# Swapping side chains on a minibinder for a DUF3052 protein

An aspartate sits on a loop of our target, a DUF3052 family protein from a Chloroflexota bacterium, beside a short stretch of strand. An 80-residue minibinder meets this site mainly with its first and fourth helices.

Target: MLPELKKLGVVAGQKILVHRAPKSFTQELRDYALPDTLISTRPAAHAQYDMIFHFAAPDEELDALFAEMARALQADGALWVVIPKAKQARALGYPYDGKRLIQAALKTTLVDNKTFAFSPDEQGTRFVLRKEFRGDR

Starting binder: SEAERYRRIINQAKDEANARYEAGDEAEGDRIFREAVERVLREGSEPIRRAVRDALASHSQEEPEGRLIVLHSIGKALRQ

The predicted pose of the binder on its target:
Amino acid sequence: MLPELKKLGVVAGQKILVHRAPKSFTQELRDYALPDTLISTRPAAHAQYDMIFHFAAPDEELDALFAEMARALQADGALWVVIPKAKQARALGYPYDGKRLIQAALKTTLVDNKTFAFSPDEQGTRFVLRKEFRGDR
Amino acid sequence: SEAERYRRIINQAKDEANARYEAGDEAEGDRIFREAVERVLREGSEPIRRAVRDALASHSQEEPEGRLIVLHSIGKALRQ
Repeated sequence: MLPELKKLGVVAGQKILVHRAPKSFTQELRDYALPDTLISTRPAAHAQYDMIFHFAAPDEELDALFAEMARALQADGALWVVIPKAKQARALGYPYDGKRLIQAALKTTLVDNKTFAFSPDEQGTRFVLRKEFRGDR
Repeated sequence: SEAERYRRIINQAKDEANARYEAGDEAEGDRIFREAVERVLREGSEPIRRAVRDALASHSQEEPEGRLIVLHSIGKALRQ
């Protein structure tokens, strides 16, 4: 829903990476697109993004994911990692949950600070660089 | 203002090139990118041309996403 994108932190002027998202989400984001935004579906080498939406697969290598994503965020950027909610995740064979996401992120410079229901069946967790590492960007 | 005029030109080129890349028409996307950059370099005052040169120096243009990031960066640099 369009009002929900603002609650996720989508604002004008952002570089946004949308990775592995359903086509409906990507289209909704493009339809919402605010002035001066760039929406990318593939990362550019060495680019840093204001916002990343990553829809994680069951076979995700979580440590590698968060290491890569930590490098790809602007100092004030946010990463949303979206997985199915617990019941749907079990049905789809996900070997990890939101706690596992957080544990993997904490091995990097990232910390979680928010959750949001992306749909009836999907939960997003928001990650940002911890304050002590923002100056390194 | 001059900066605002070229910002709009650059942002329009960004949106049009992105649409062509998403449609698989990389040659047309590349043409739109080159024309916009060359126009600003040819016509803009030195501060405007410097914004373009700085963006080109800061980002690879070897692939479509890098070219779109160049245009985005120019547009941001021309905002007050």

That aspartate is the target's Asp36. All structures and binding changes here are computed predictions, not measurements. Each mutant carries one swap in the binder and is compared with the parent, the best design so far.

## 1. Arg7 to Lys

Problem: Arg7, in helix 1, forms a salt bridge with target Asp36. If you try Lys, what outcome would you anticipate?

Solution: A predicted improvement, so Lys7 is carried forward. The bridge survives, and binder Glu22, Glu65 and Lys76 gain hydrogen bonds to target Thr41, Tyr49 and Gly13, respectively. Binder Asn11 and Arg79 release Asp36. The smaller cation may let the helices settle differently.

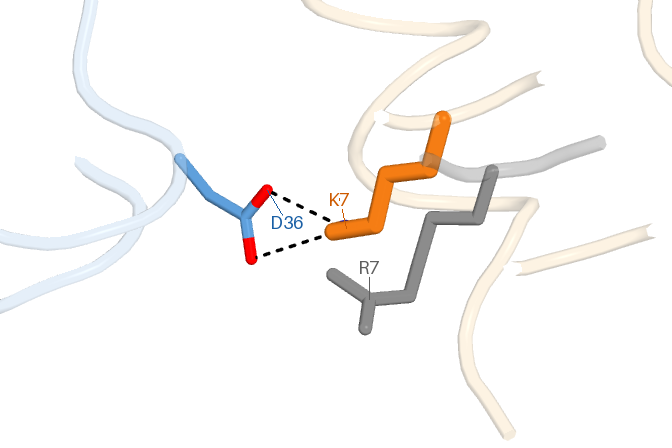
Arg7 to Lys beside target Asp36, with the old side chain gray, the new one orange and target residues blue. In every panel, a dashed line is a polar contact in that particular model; the text counts only contacts that most of the models share.

## 2. Ala77 to Ser

Problem: Ala77, in helix 4, has no lasting target contact. Is binding gained or reduced with Ser?

Solution: Neither; predicted binding is about the same, and the parent stays. Ser also makes no lasting contact. Binder Glu65 loses its bond to target Tyr49 at little apparent cost.

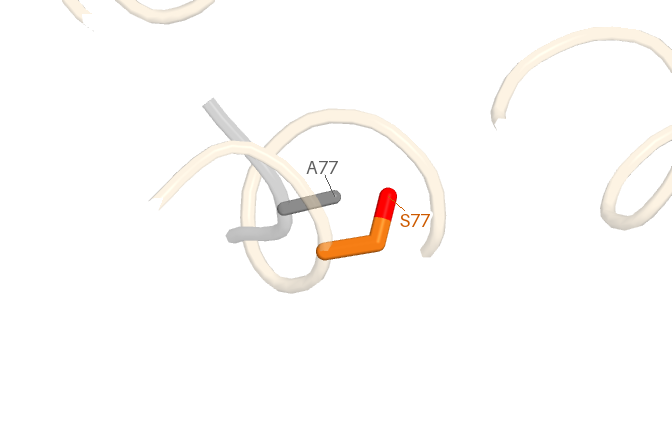
Ala77 to Ser, with no target residue near enough to draw.

## 3. Glu22 to Gln

Problem: Glu22, in helix 1, pairs with target Arg30 and both hydrogen-bonds to and rests against Thr41. Introduce Gln, and what happens?

Solution: Predicted binding decreases. Gln manages a hydrogen bond to Arg30, but the Thr41 contacts go, as does binder Glu65's bond to target Tyr49. A neutral amide is probably a poor substitute for the charge pair.

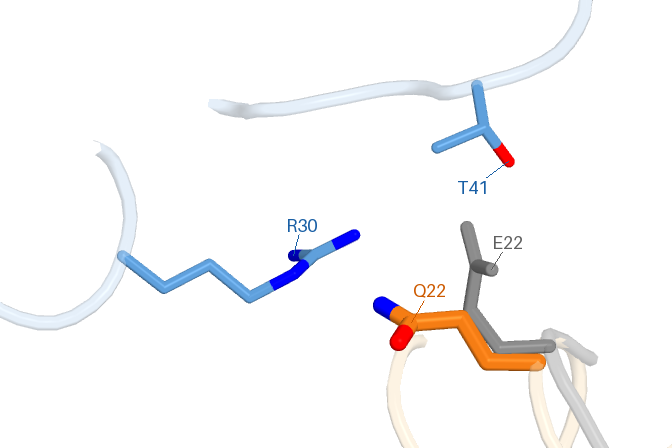
Glu22 to Gln near target Arg30 and Thr41.

## 4. Lys7 to Gln

Problem: Lys7 bridges to target Asp36. What would you expect from Gln?

Solution: A large predicted decline. The complex can no longer be modelled with confidence, which suggests that this positive charge helps position the binder.

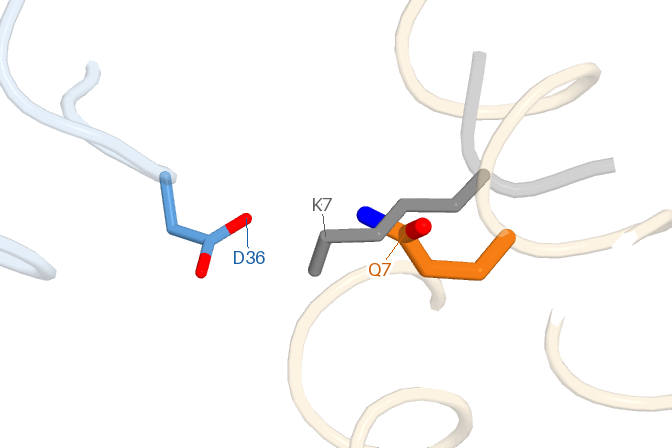
Lys7 to Gln, shown with target Asp36.

## 5. Asn18 to Asp

Problem: Asn18, in helix 1, hydrogen-bonds to the backbone of target Ile39. Is binding gained or reduced with Asp?

Solution: Reduced, in the prediction. Asp only grazes Ile39, and other contacts reshuffle, with binder Lys14 slipping off target Leu38. Unlike an amide, a carboxylate cannot donate a hydrogen bond, which may explain the loss.

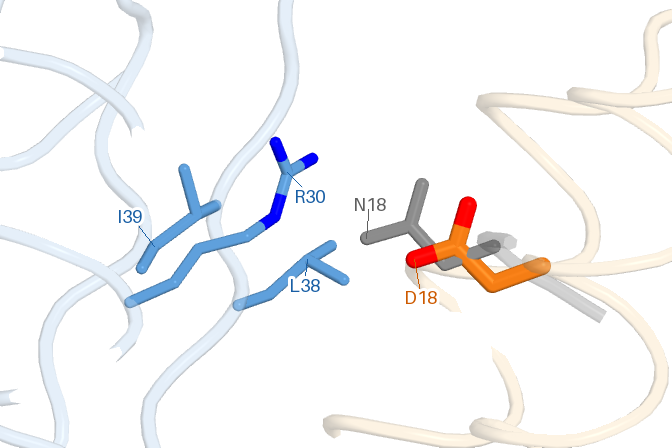
Asn18 to Asp near target Arg30, Leu38 and Ile39.

## 6. Asn18 to Gln

Problem: The parent still has Asn18 bonded to target Ile39. What happens with Gln?

Solution: Predicted binding increases, and this mutant becomes the parent. Gln keeps the backbone bond. Binder Glu63 gains one to target Ala45, while Glu65 and Ile69 settle against target Arg42 and Leu38, although the bonds to target Thr41 and Tyr49 lapse. The longer amide may allow a more comfortable spacing.

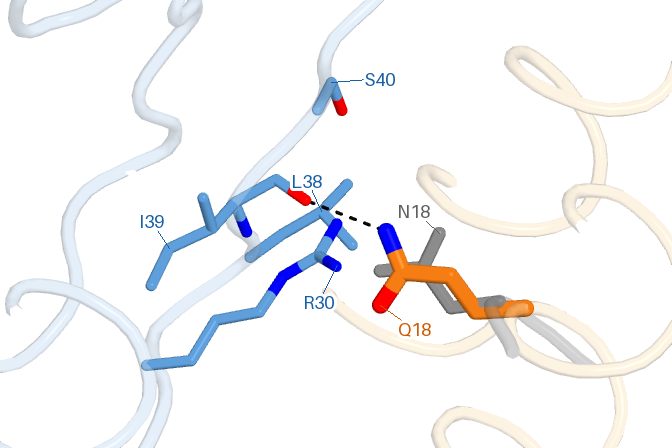
Asn18 to Gln near target Arg30, Leu38, Ile39 and Ser40.

## 7. Lys14 to Met

Problem: Lys14, in helix 1, bonds to the backbone of target Thr37 and lies against Leu38. What outcome would you anticipate from Met?

Solution: Essentially no predicted change, so Lys stays. Met gives up the hydrogen bond but still covers Leu38, suggesting that a long nonpolar stem is enough here.

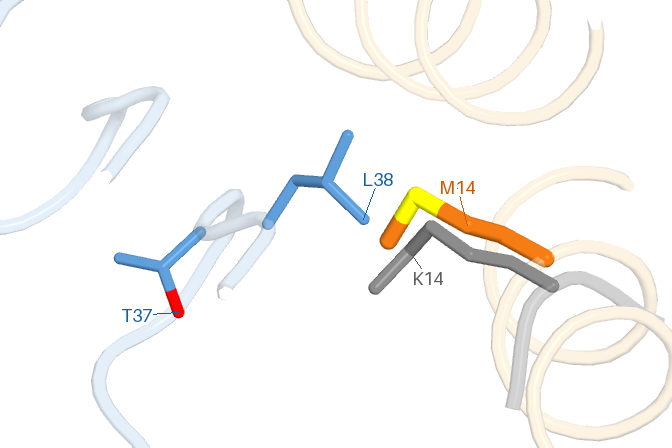
Lys14 to Met beside target Thr37 and Leu38.

## 8. Gln18 to Val

Problem: Gln18 holds the backbone of target Ile39. Is binding gained or reduced with Val?

Solution: Sharply reduced, the model predicts. Val merely brushes target Arg30 and Leu38, and binder Glu63 loses its bond to target Ala45. With no polar group, Val cannot replace the Ile39 bond, the likely cause.

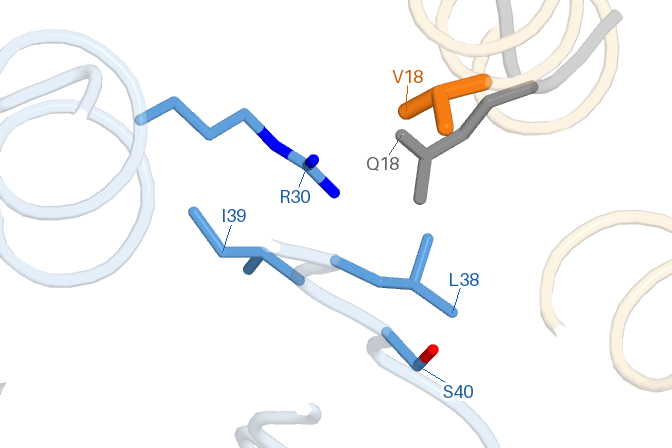
Gln18 to Val near target Arg30, Leu38, Ile39 and Ser40.

## 9. Glu65 to Ser

Problem: Glu65, in helix 4, hydrogen-bonds to target Ser40 and leans on Arg42 and Ala44. What happens if we introduce Ser?

Solution: Predicted binding drops steeply. Ser still touches Ala44 and bonds to the backbone of target Pro43, but seems too short to reach Ser40. Binder Ile69 gains contact with target Tyr49, while Glu63 lets go of target Ala45.

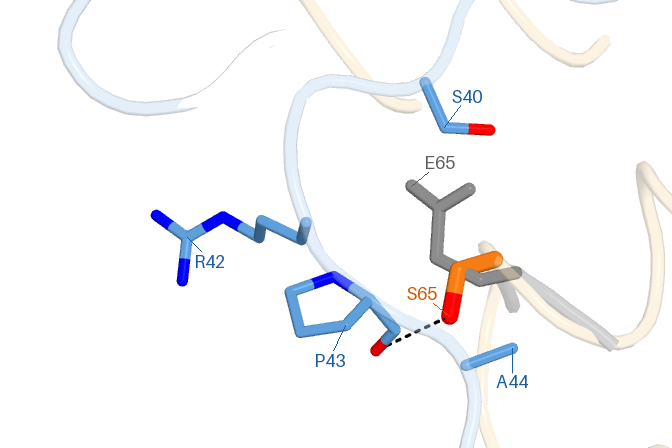
Glu65 to Ser near target Ser40, Arg42, Pro43 and Ala44.

## 10. Glu65 to Gln

Problem: Glu65 again starts against target Ser40, Arg42 and Ala44. What would you expect from Gln?

Solution: A predicted decline. Gln keeps the Ser40 bond and the Ala44 contact but leaves Arg42. Length apparently does part of the job, and negative charge may supply the rest near that arginine.

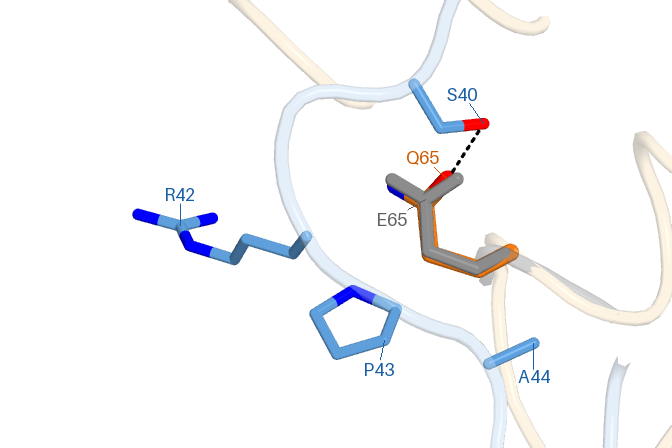
Glu65 to Gln near target Ser40, Arg42, Pro43 and Ala44.

## 11. Gly66 to Asp

Problem: Gly66, in helix 4, just grazes target Ala44. Is binding gained or reduced with Asp?

Solution: Gained, in the prediction, and Asp66 joins the parent. It too only grazes Ala44, so its own contacts don't explain the result. The effect may be indirect: binder Glu63 now rests on Ala44 and Glu65 regains target Tyr49, though Glu65 and Ile69 leave target Arg42 and Leu38.

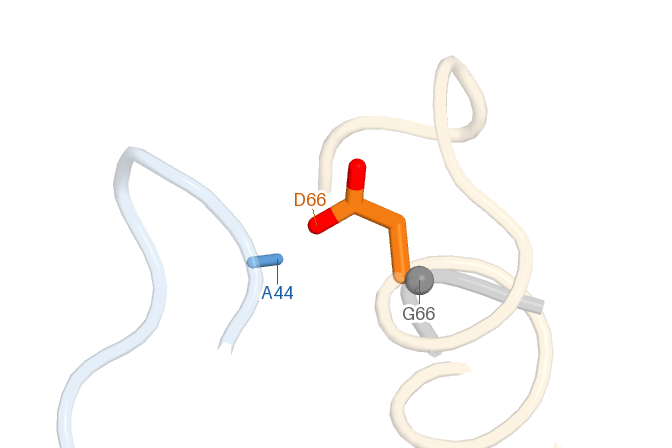
Gly66 to Asp beside target Ala44.

## 12. Gln18 to Ser

Problem: Gln18 still bonds to the backbone of target Ile39. What happens with Ser?

Solution: Predicted binding decreases greatly. Ser hardly touches target Arg30 or Ile39. Its hydroxyl can donate a hydrogen bond, but probably cannot reach far enough.

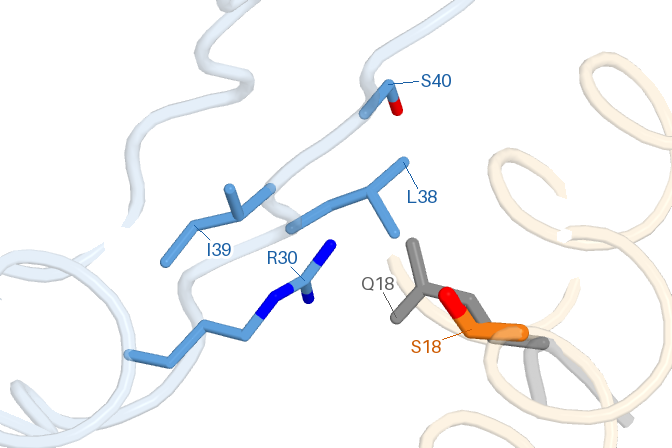
Gln18 to Ser near target Arg30, Leu38, Ile39 and Ser40.

## 13. Glu63 to Gln

Problem: Glu63, in a binder loop, rests on target Ala44 and bonds to the backbone of Ala45. What outcome would you anticipate from Gln?

Solution: A predicted decline. The hydrogen bond remains, but the Ala44 contact goes. A carboxylate may be the better partner for that stretch of backbone.

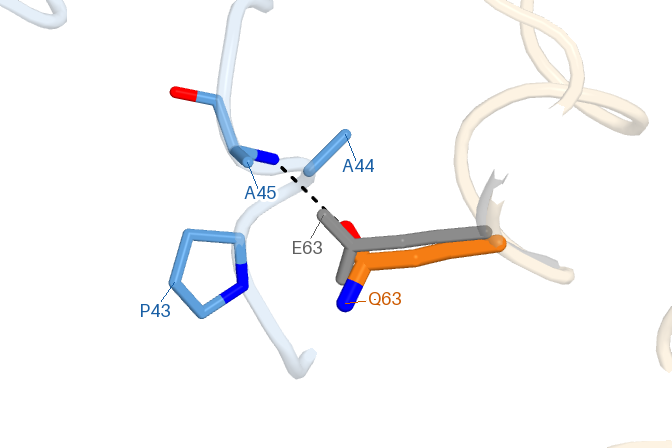
Glu63 to Gln near target Pro43, Ala44 and Ala45.

## 14. Gln18 to His

Problem: Gln18's amide meets the backbone of target Ile39. Is binding gained or reduced with His?

Solution: Reduced, by prediction. His only skims target Arg30, Leu38 and Ile39, and binder Lys14 comes off Leu38. The rigid ring probably cannot aim its nitrogens as the amide does.

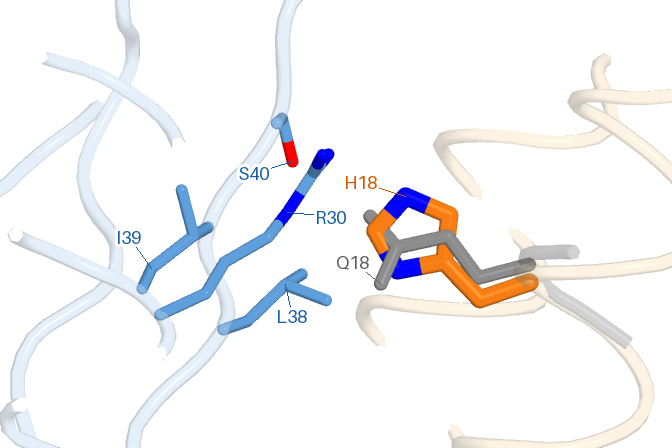
Gln18 to His near target Arg30, Leu38, Ile39 and Ser40.

## 15. Glu65 to Asp

Problem: Glu65 now hydrogen-bonds to target Ser40 and Tyr49 and nestles against Pro43, Ala44 and Tyr49. Introduce Asp, and what happens?

Solution: Predicted binding falls a long way. Asp keeps only the Ala44 contact. Binder Glu63 leaves Ala44, while Ile69 returns to target Leu38. The same charge on a side chain one carbon shorter seems unable to reach the hydroxyls.

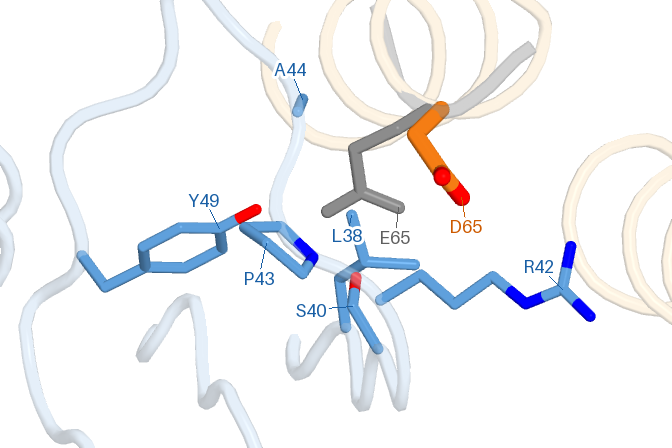
Glu65 to Asp near target Ser40, Pro43, Ala44 and Tyr49.

## 16. Lys7 to Glu

Problem: Lys7 remains paired with target Asp36. What would you expect from Glu?

Solution: A large predicted decline. The salt bridge gives way to neighboring negative charges, which presumably repel each other.

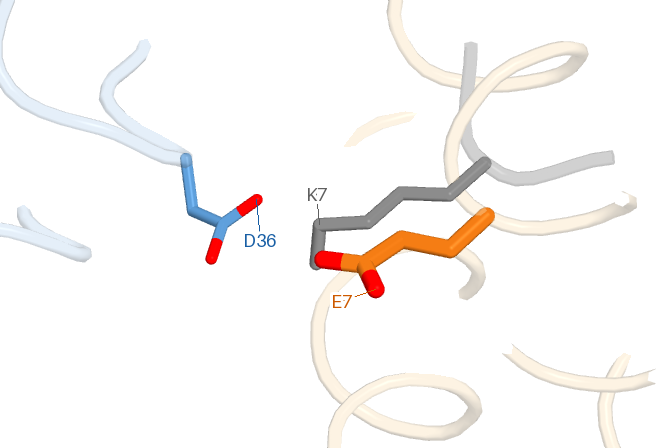
Lys7 to Glu beside target Asp36.

## 17. Gln18 to Arg

Problem: Gln18 bonds to target Ile39, with target Arg30 nearby. Is binding gained or reduced with Arg?

Solution: Greatly reduced, the model predicts. Arg loses the backbone bond and presses against Arg30, likely adding repulsion between positive charges.

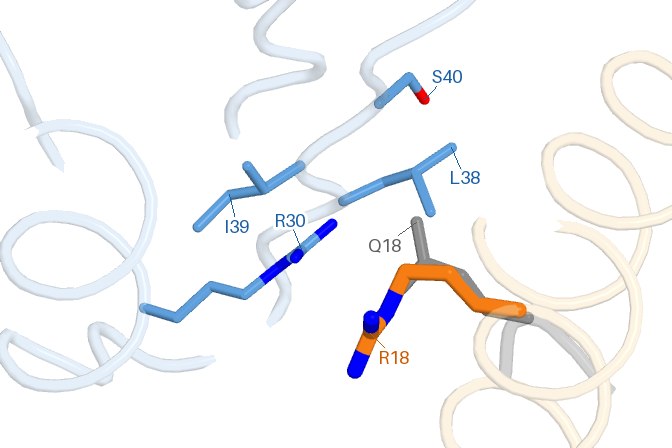
Gln18 to Arg near target Arg30, Leu38, Ile39 and Ser40.

## 18. Gln18 to Ile

Problem: Gln18 reaches the backbone of target Ile39, next to the nonpolar Leu38. What happens with Ile?

Solution: Predicted binding decreases sharply. The new Ile makes no hydrogen bond and scarcely meets Leu38. Binder Lys14, Glu63 and Glu65 also lose contacts with target Leu38, Ala45 and Pro43, respectively. As with Val, nonpolar bulk seems no substitute for the amide.

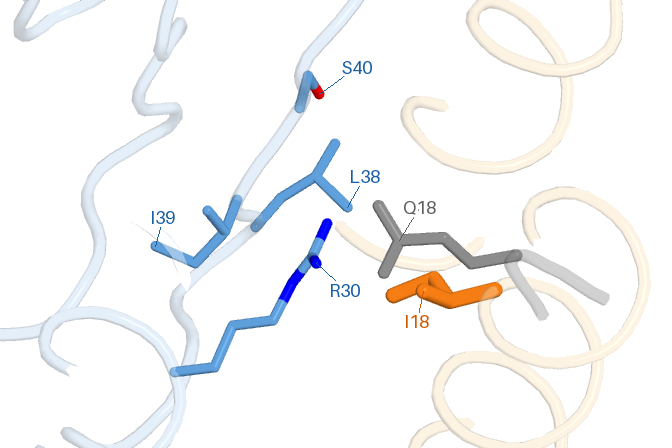
Gln18 to Ile near target Arg30, Leu38, Ile39 and Ser40.

## What this target wants

The best design is mutant 11, which combines Arg7 to Lys, Asn18 to Gln and Gly66 to Asp. It is predicted to bind far better than the starting binder, with a confidently modelled interface.

Final binder: SEAERYKRIINQAKDEAQARYEAGDEAEGDRIFREAVERVLREGSEPIRRAVRDALASHSQEEPEDRLIVLHSIGKALRQ

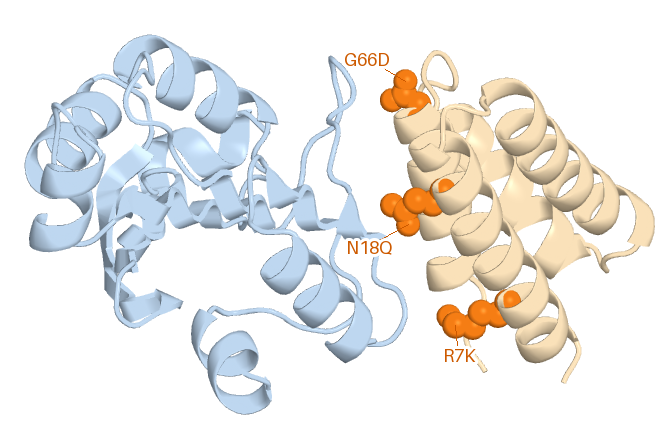
The final complex, with the target pale blue, the binder pale orange and the swapped side chains as orange spheres.

On helix 1, the predictions favor a positive charge at position 7 facing target Asp36, with Lys ahead of Arg, and Glu at 22 facing target Arg30. Between them, position 18 needs an amide, preferably Gln, for the backbone of target Ile39. Position 14 accepts either Lys or Met against target Leu38.

Around helix 4, they favor Glu at 65, long enough to reach target Ser40 and Tyr49, Glu at 63 for the backbone of target Ala45, and Asp over Gly at 66. Binder Leu68, Ile69, His72 and Lys76 complete the interface along target Gly13, Lys15 and Asp36 to Leu38, but go untested.

The predictions argue against neutralizing positions 7, 22, 63 or 65, shortening 65, or replacing the amide at 18. They also disfavor putting like charges next to target Asp36 or Arg30.